User: The target is the C-terminal domain-containing protein of the DNA primase/nucleoside triphosphatase type from Caloramator sp. mosi_1, possibly just one domain of it. The binder is an 84-residue minibinder.

Target: MLYNNKFSESSKVQGALNEYEETNNPILGFFNSMDVAEILNQPTNEVYKRYQEFCIRDNLQPLSNIEFSRQVKRHFDIEIGDKKIQGKKYRVFIERTGTK

Starting binder: SRAERRRAATVGFNLREMDPSIRKLGERPLVSPEAMRSLREQLERLERAFEAGGDLRELAPEVKRLYAEFRRVARAVQAAEAAQ

The predicted pose of the binder on its target:
């Protein structure tokens, strides 16, 4: 499996990310249009969908779902956890509150 | 308050990420030097105000306006590059 040796796939992803990071940062644009509070307790798939729609409107290429989530967690001290909404479990962004 | 911390996190993120974006834009040969000076001066002013604990209700709209100006300048450079 070539997934453990990431050079070929990593080069493609790294190339696209480098191109967008050099000129236009899509996460910067997304969080310039909204407050981070708006993603808290929201399903991660719905937030990513809003992010993709934003990128399309602004003619930006979105990061992958995995990379988007990683950047959100890195910059905003946010975790991903489970939350029950009307009896169903969803993966949601949760504000990290330290050791408590 | 939590609302104030969340707003500060968003404004701080925007300023922190806009800095390298503006610096990289300034490396493009066709960008207006006057536009770049204006963007850098505004960014530095907003960064100082944010670090000094400035009113986020006042700072957040200014950061949004600076981003809009940055995008306008970036689009103008992209158009000039396409026209050669």

Where is the site?

Reply: It spans target E22 to L40, H75 to I78, and E95, with hydrophobic I27, L28, F31 and F76 among polar neighbours. Binder helices 1 and 3 lie against it. All structures and binding effects here are computed, not measured.

User: Binder E17 hydrogen-bonds to target N25 and rests on L28, while V63 grazes N32. Does E17A/V63H enhance affinity?

Reply: No, predicted affinity is greatly diminished, and no reliable pose emerges. Alanine cannot keep the hydrogen bond, though the bulkier histidine may also be responsible.

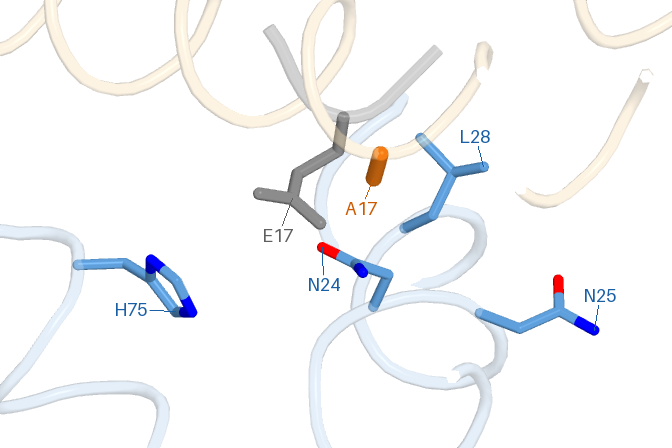
E17A near target N25 and L28, with the old side chain gray, the new one orange and target residues blue. Each close-up shows one of several predicted models, with close polar atoms joined by dashes; the description keeps to bonds found in a majority of the models.

User: T10 meets target D35 and bonds to the V36 backbone; S21 brushes N25 and L28. Is T10A/S21I stronger or weaker than the start?

Reply: Much weaker, by prediction. The binder shifts, putting A10 on target F76, and loses contacts with F31 and N25 while gaining others. The threonine hydroxyl may help hold helix 1 in place, but neither edit is isolated.

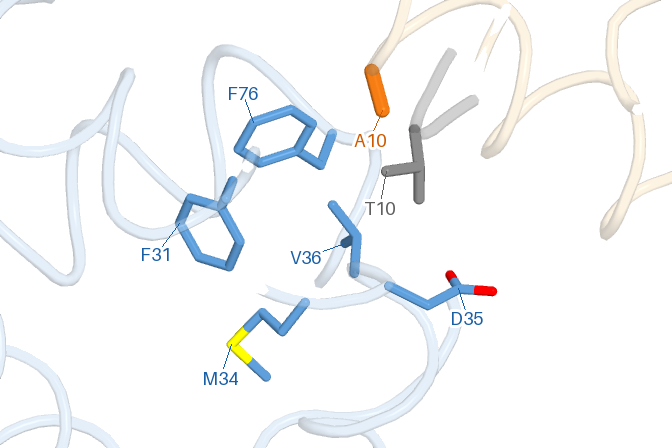
T10A near target D35, V36 and F76.

User: S21N/R75K changes that serine and an arginine with no lasting target contact. How does binding compare?

Reply: It is predicted to be worse. N21 gains a hydrogen bond to the target N25 backbone and K75 stays clear, so the contacts don't explain the decline.

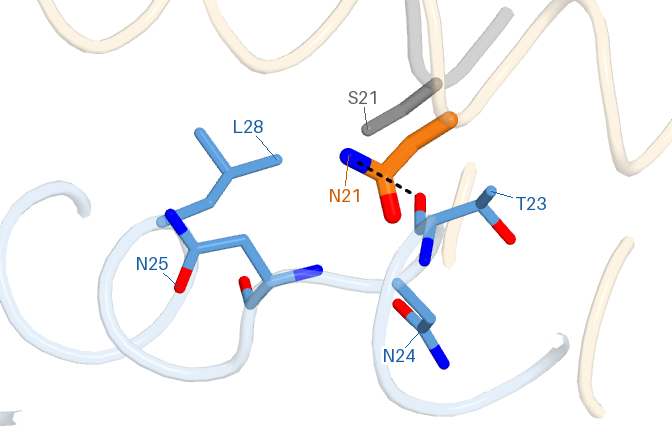
S21N near target N25 and L28.

User: V11, in helix 1, has no steady hold on the target. Does V11I enhance affinity?

Reply: Yes, predicted affinity is enhanced, and V11I becomes the best design so far. I11 makes no steady contact either, but binder K24 gains a salt bridge to target E22. The effect is probably indirect, perhaps through the binder's own packing.

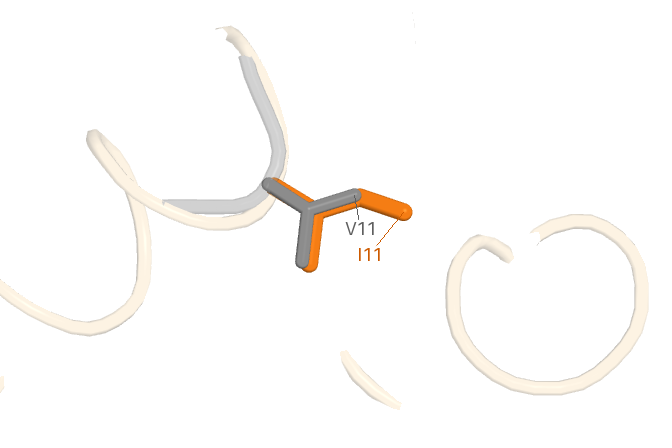
V11I, with no target residue close enough to draw.

User: A9 grazes target F76, while R71 hydrogen-bonds to N24 and forms a salt bridge with D58. Is A9F/R71F stronger or weaker than the best design so far?

Reply: Far weaker in the model, with no dependable pose. Phenylalanine cannot replace arginine's polar bonds, and a ring at position 9 may crowd the interface.

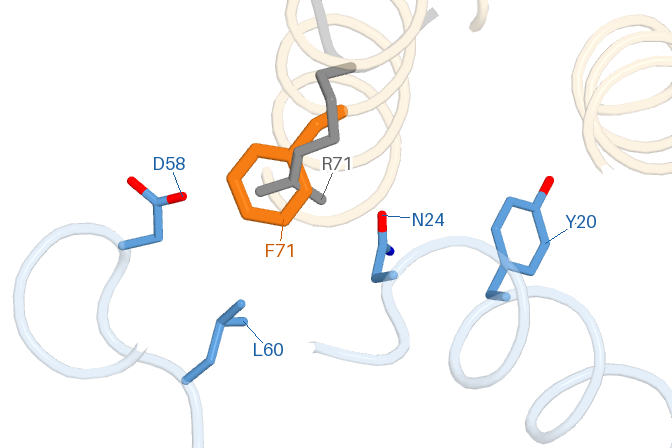
R71F near target N24 and D58.

User: F13 nestles among target I27, L28, F31, H75 and F76, and F70 lies on T23. How does F13R/F70L compare?

Reply: Computed binding is far worse, and the placement is uncertain. Burying a charge in that largely hydrophobic pocket is a likely cause, though F70L could contribute.

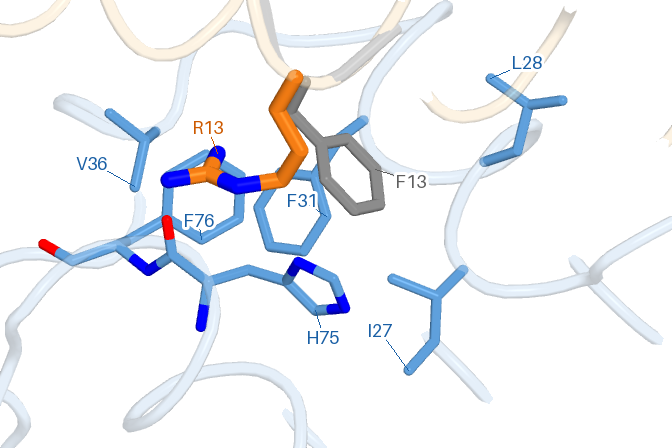
F13R laid onto the earlier pose, near target L28, F31 and F76.

User: K64, in helix 3, leans on target N32. Does K64R enhance affinity?

Reply: No, predicted affinity is diminished. R64 still meets N32, but binder N14 loses its bond to that residue's backbone, and the K24 salt bridge goes. The broader side chain may disturb the fit.

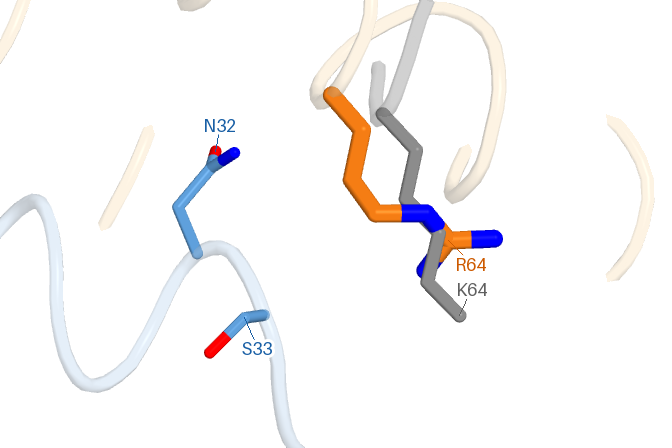
K64R near target N32 and S33.

User: R16 skims target H75, and Y67 covers L28, G29 and N32. Is R16N/Y67L stronger or weaker?

Reply: The prediction is much weaker, without a trustworthy pose. A flat ring suits the helix surface exposed by glycine, and leucine may cover it poorly, although R16N clouds the comparison.

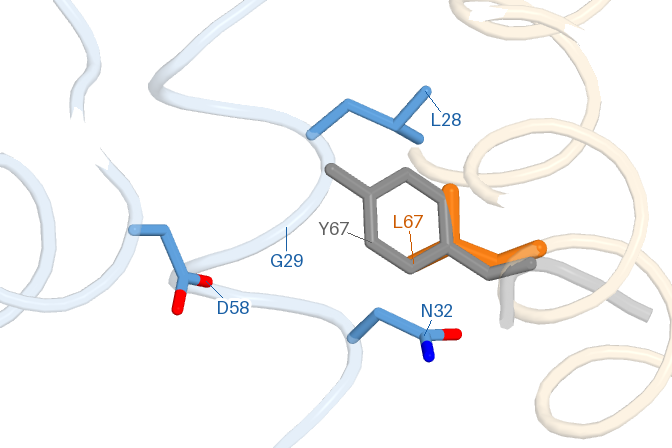
Y67L near target L28, G29 and N32.

User: M18 rests against target L28. How does binding compare after M18L?

Reply: Worse, in the model. L18 keeps that contact, but binder N14 loses its bond to the target N32 backbone. Flexible methionine may fit here more easily than branched leucine.

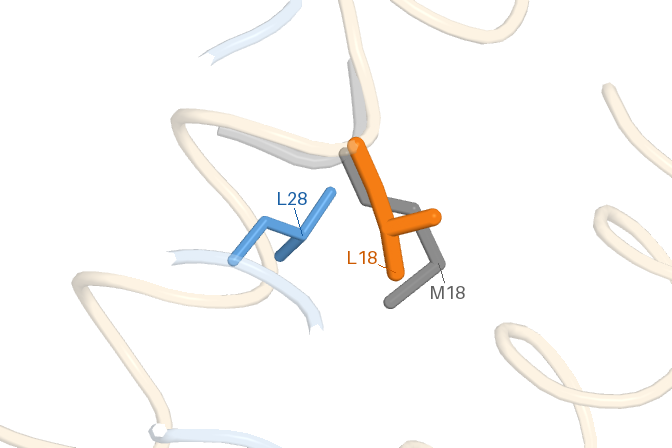
M18L beside target L28.

User: F13R/N14H changes the pocket phenylalanine and an asparagine that touches target L28 and bonds to the F31 and N32 backbones. Is affinity enhanced?

Reply: No, it is predicted to fall sharply, with no settled pose. Both F13R mutants behave this way, which points to the buried charge, but histidine could also break the backbone bonds.

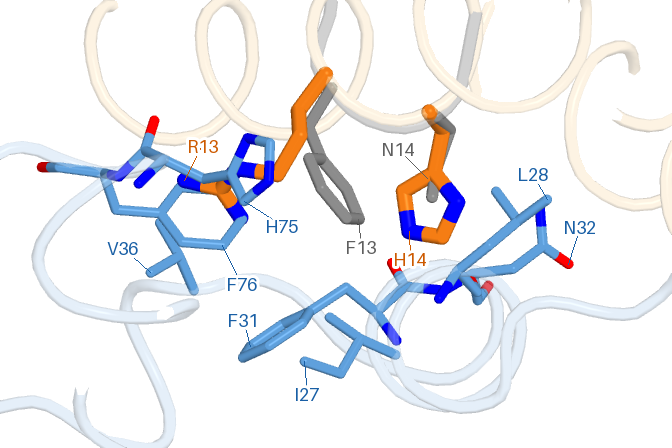
F13R/N14H laid onto the earlier pose, near target F31, N32 and F76.

User: R16N/Y67E revisits the residues by target H75 and over L28, G29 and N32. Stronger or weaker?

Reply: Far weaker by computation, and again not reliably placed. Glutamate would put a charge against the leucine, but R16N is shared with the Y67L mutant and could explain both results.

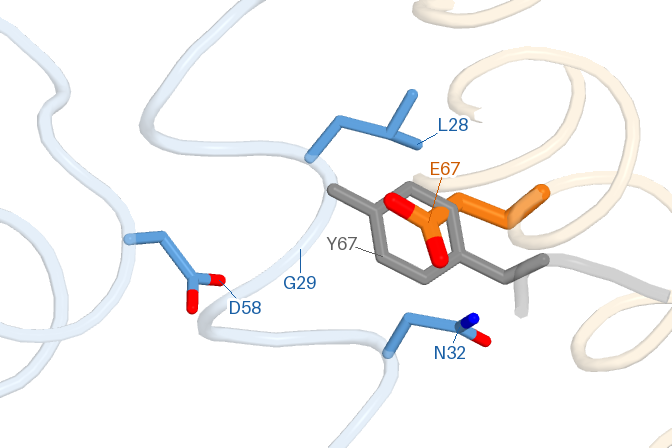
Y67E near target L28, G29 and N32.

User: E17D/Y67F shortens the side chain bonding to target N25 and removes the hydroxyl from the ring over G29. How does it compare?

Reply: Predicted binding is much worse, with no convincing pose. Aspartate may fall short of N25, or the hydroxyl may matter; this pair cannot tell them apart.

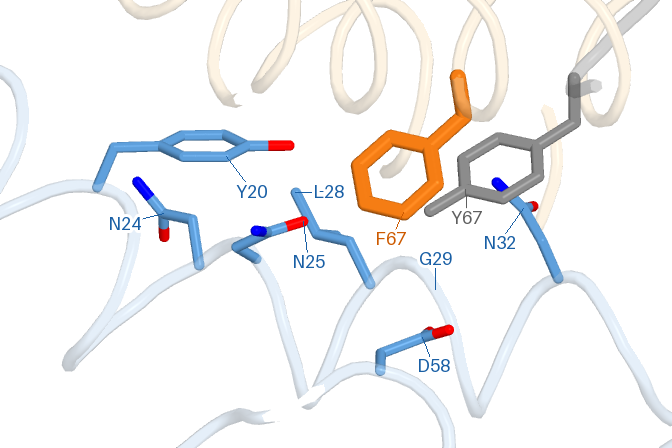
Y67F near target L28, G29 and N32.

User: R6 touches target A37 and L40 and forms a salt bridge with E95, while K64 meets N32. Does R6W/K64R enhance affinity?

Reply: Yes, predicted affinity rises, and both edits join the best design so far. W6 spreads over target V36, A37, L40, D77, I78 and E95, binder R2 bridges to E95, and R64 stays on N32. Since K64R alone is unfavorable, the gain likely comes from tryptophan covering this partly hydrophobic patch.

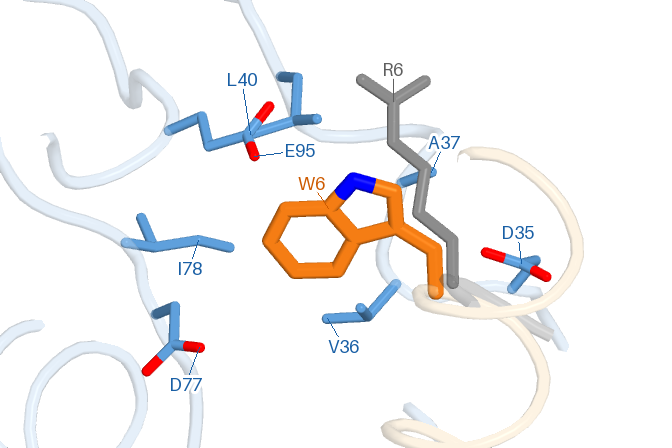
R6W near target V36, L40, I78 and E95.

User: A9 lies just by target F76, and R71 now bonds to the D58 backbone. Is A9M/R71Q stronger or weaker?

Reply: Weaker, by prediction. M9 reaches target F76 and D77, but Q71 only brushes D58. The lost hydrogen bond may outweigh the added packing, or a larger residue at 9 may itself be costly.

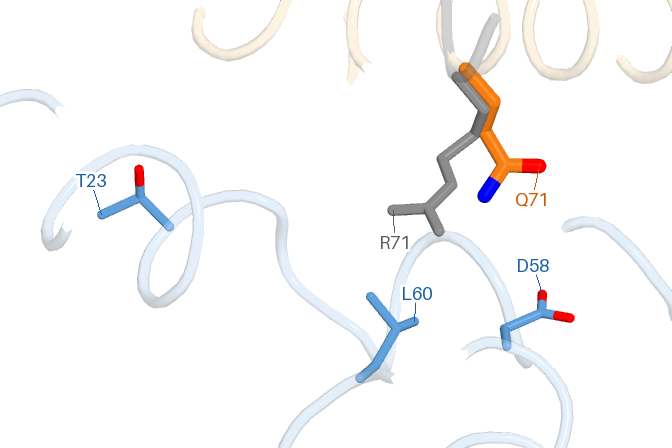
R71Q near target T23, D58 and L60.

User: R2 pairs with target E95, and R75 now bonds to the D58 backbone. How does R2L/R75P compare?

Reply: Modelled binding is far worse, and no pose is dependable. Leucine cannot form the salt bridge, and proline probably distorts helix 3; either could suffice.

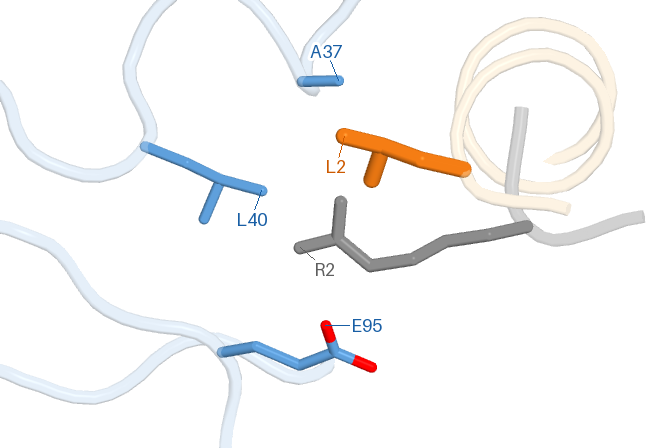
R2L laid onto the earlier pose, near target A37, L40 and E95.

User: R40, in helix 2, makes no lasting target contact. Does R40S enhance affinity?

Reply: No, predicted affinity is comparable, so the best design so far is unchanged. Serine also stays off the interface, which probably explains the indifference.

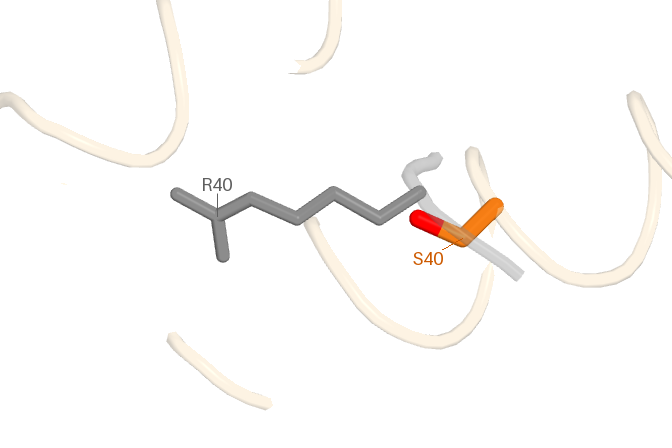
R40S, with no target residue near enough to show.

User: T10 bonds to the target V36 backbone, and Y67 covers L28, G29 and N32. Is T10M/Y67T stronger or weaker?

Reply: Much weaker in the prediction, with the placement unresolved. Methionine lacks the bonding hydroxyl and threonine lacks the broad ring, so both may contribute.

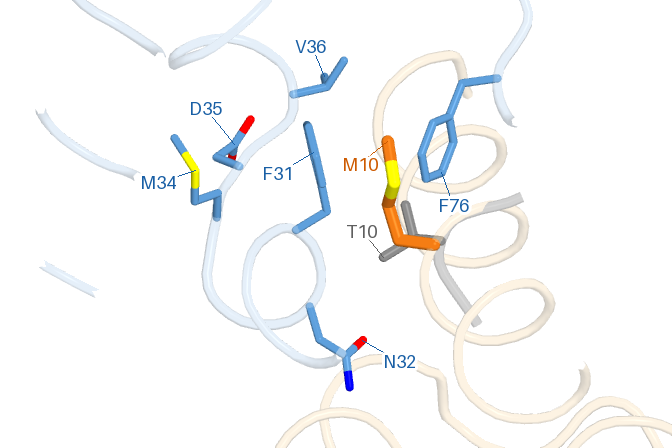
T10M near target F31, D35 and V36.

User: R40S/A74V changes two residues without steady target contacts, in helices 2 and 3. How does binding compare?

Reply: It is predicted to be better, and both edits are kept. S40 stays clear, while V74 lightly touches target T23 and N24. Binder P20 and S21 gain contacts with E22 and R64 bonds to the N32 backbone, though R71 lets go of D58. With R40S neutral alone, valine probably supplies the gain by adjusting how this edge sits.

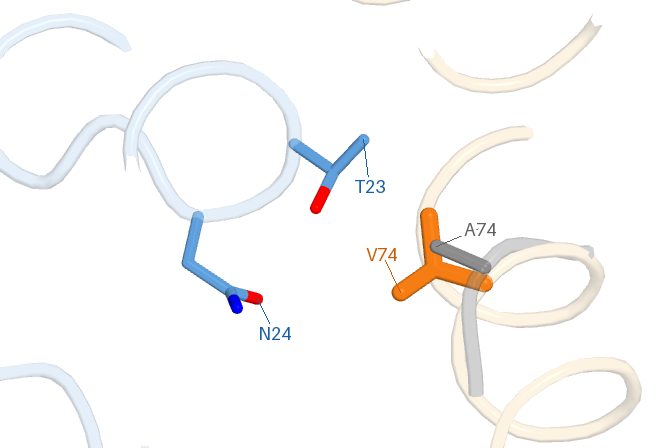
A74V near target T23 and N24.

User: Which design is best overall?

Reply: R6W/V11I/R40S/K64R/A74V, which has a confidently modelled interface and is predicted to bind far better than the start.

Final binder: SRAERWRAATIGFNLREMDPSIRKLGERPLVSPEAMRSLSEQLERLERAFEAGGDLRELAPEVRRLYAEFRRVVRAVQAAEAAQ

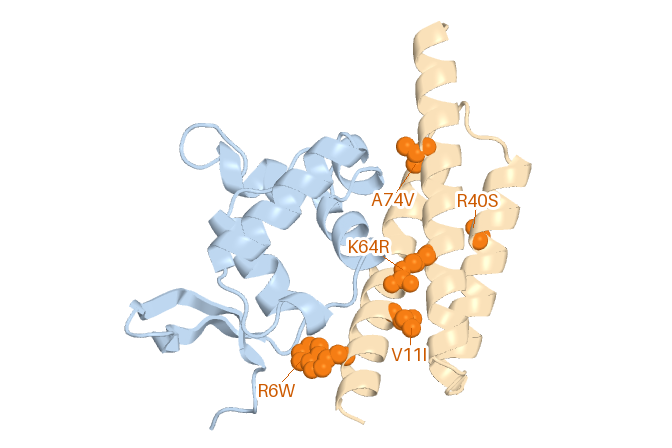
The final complex, with the target pale blue, the binder pale orange and changed side chains as orange spheres.

User: What does this target want from a binder?

Reply: The predictions favor hydrophobic anchors bordered by polar bonds. On helix 1, that means tryptophan at 6 over target V36, L40 and I78, phenylalanine at 13 in the pocket by F31 and F76, and methionine at 18 on L28. Around them, R2 pairs with target E95, T10 and N14 hydrogen-bond to the backbone, and E17 reaches N25. On helix 3, they favor tyrosine at 67 over target G29 and arginine at 71 by T23 and N24. Slightly larger hydrophobic residues at 11 and 74 appear to help with little direct contact.

They disfavor charge at 13, leucine at 18, K64R on its own, proline within helix 3, and removing or shortening the bonding side chains. Most of those warnings rest on paired edits, so the part played by each position remains an inference.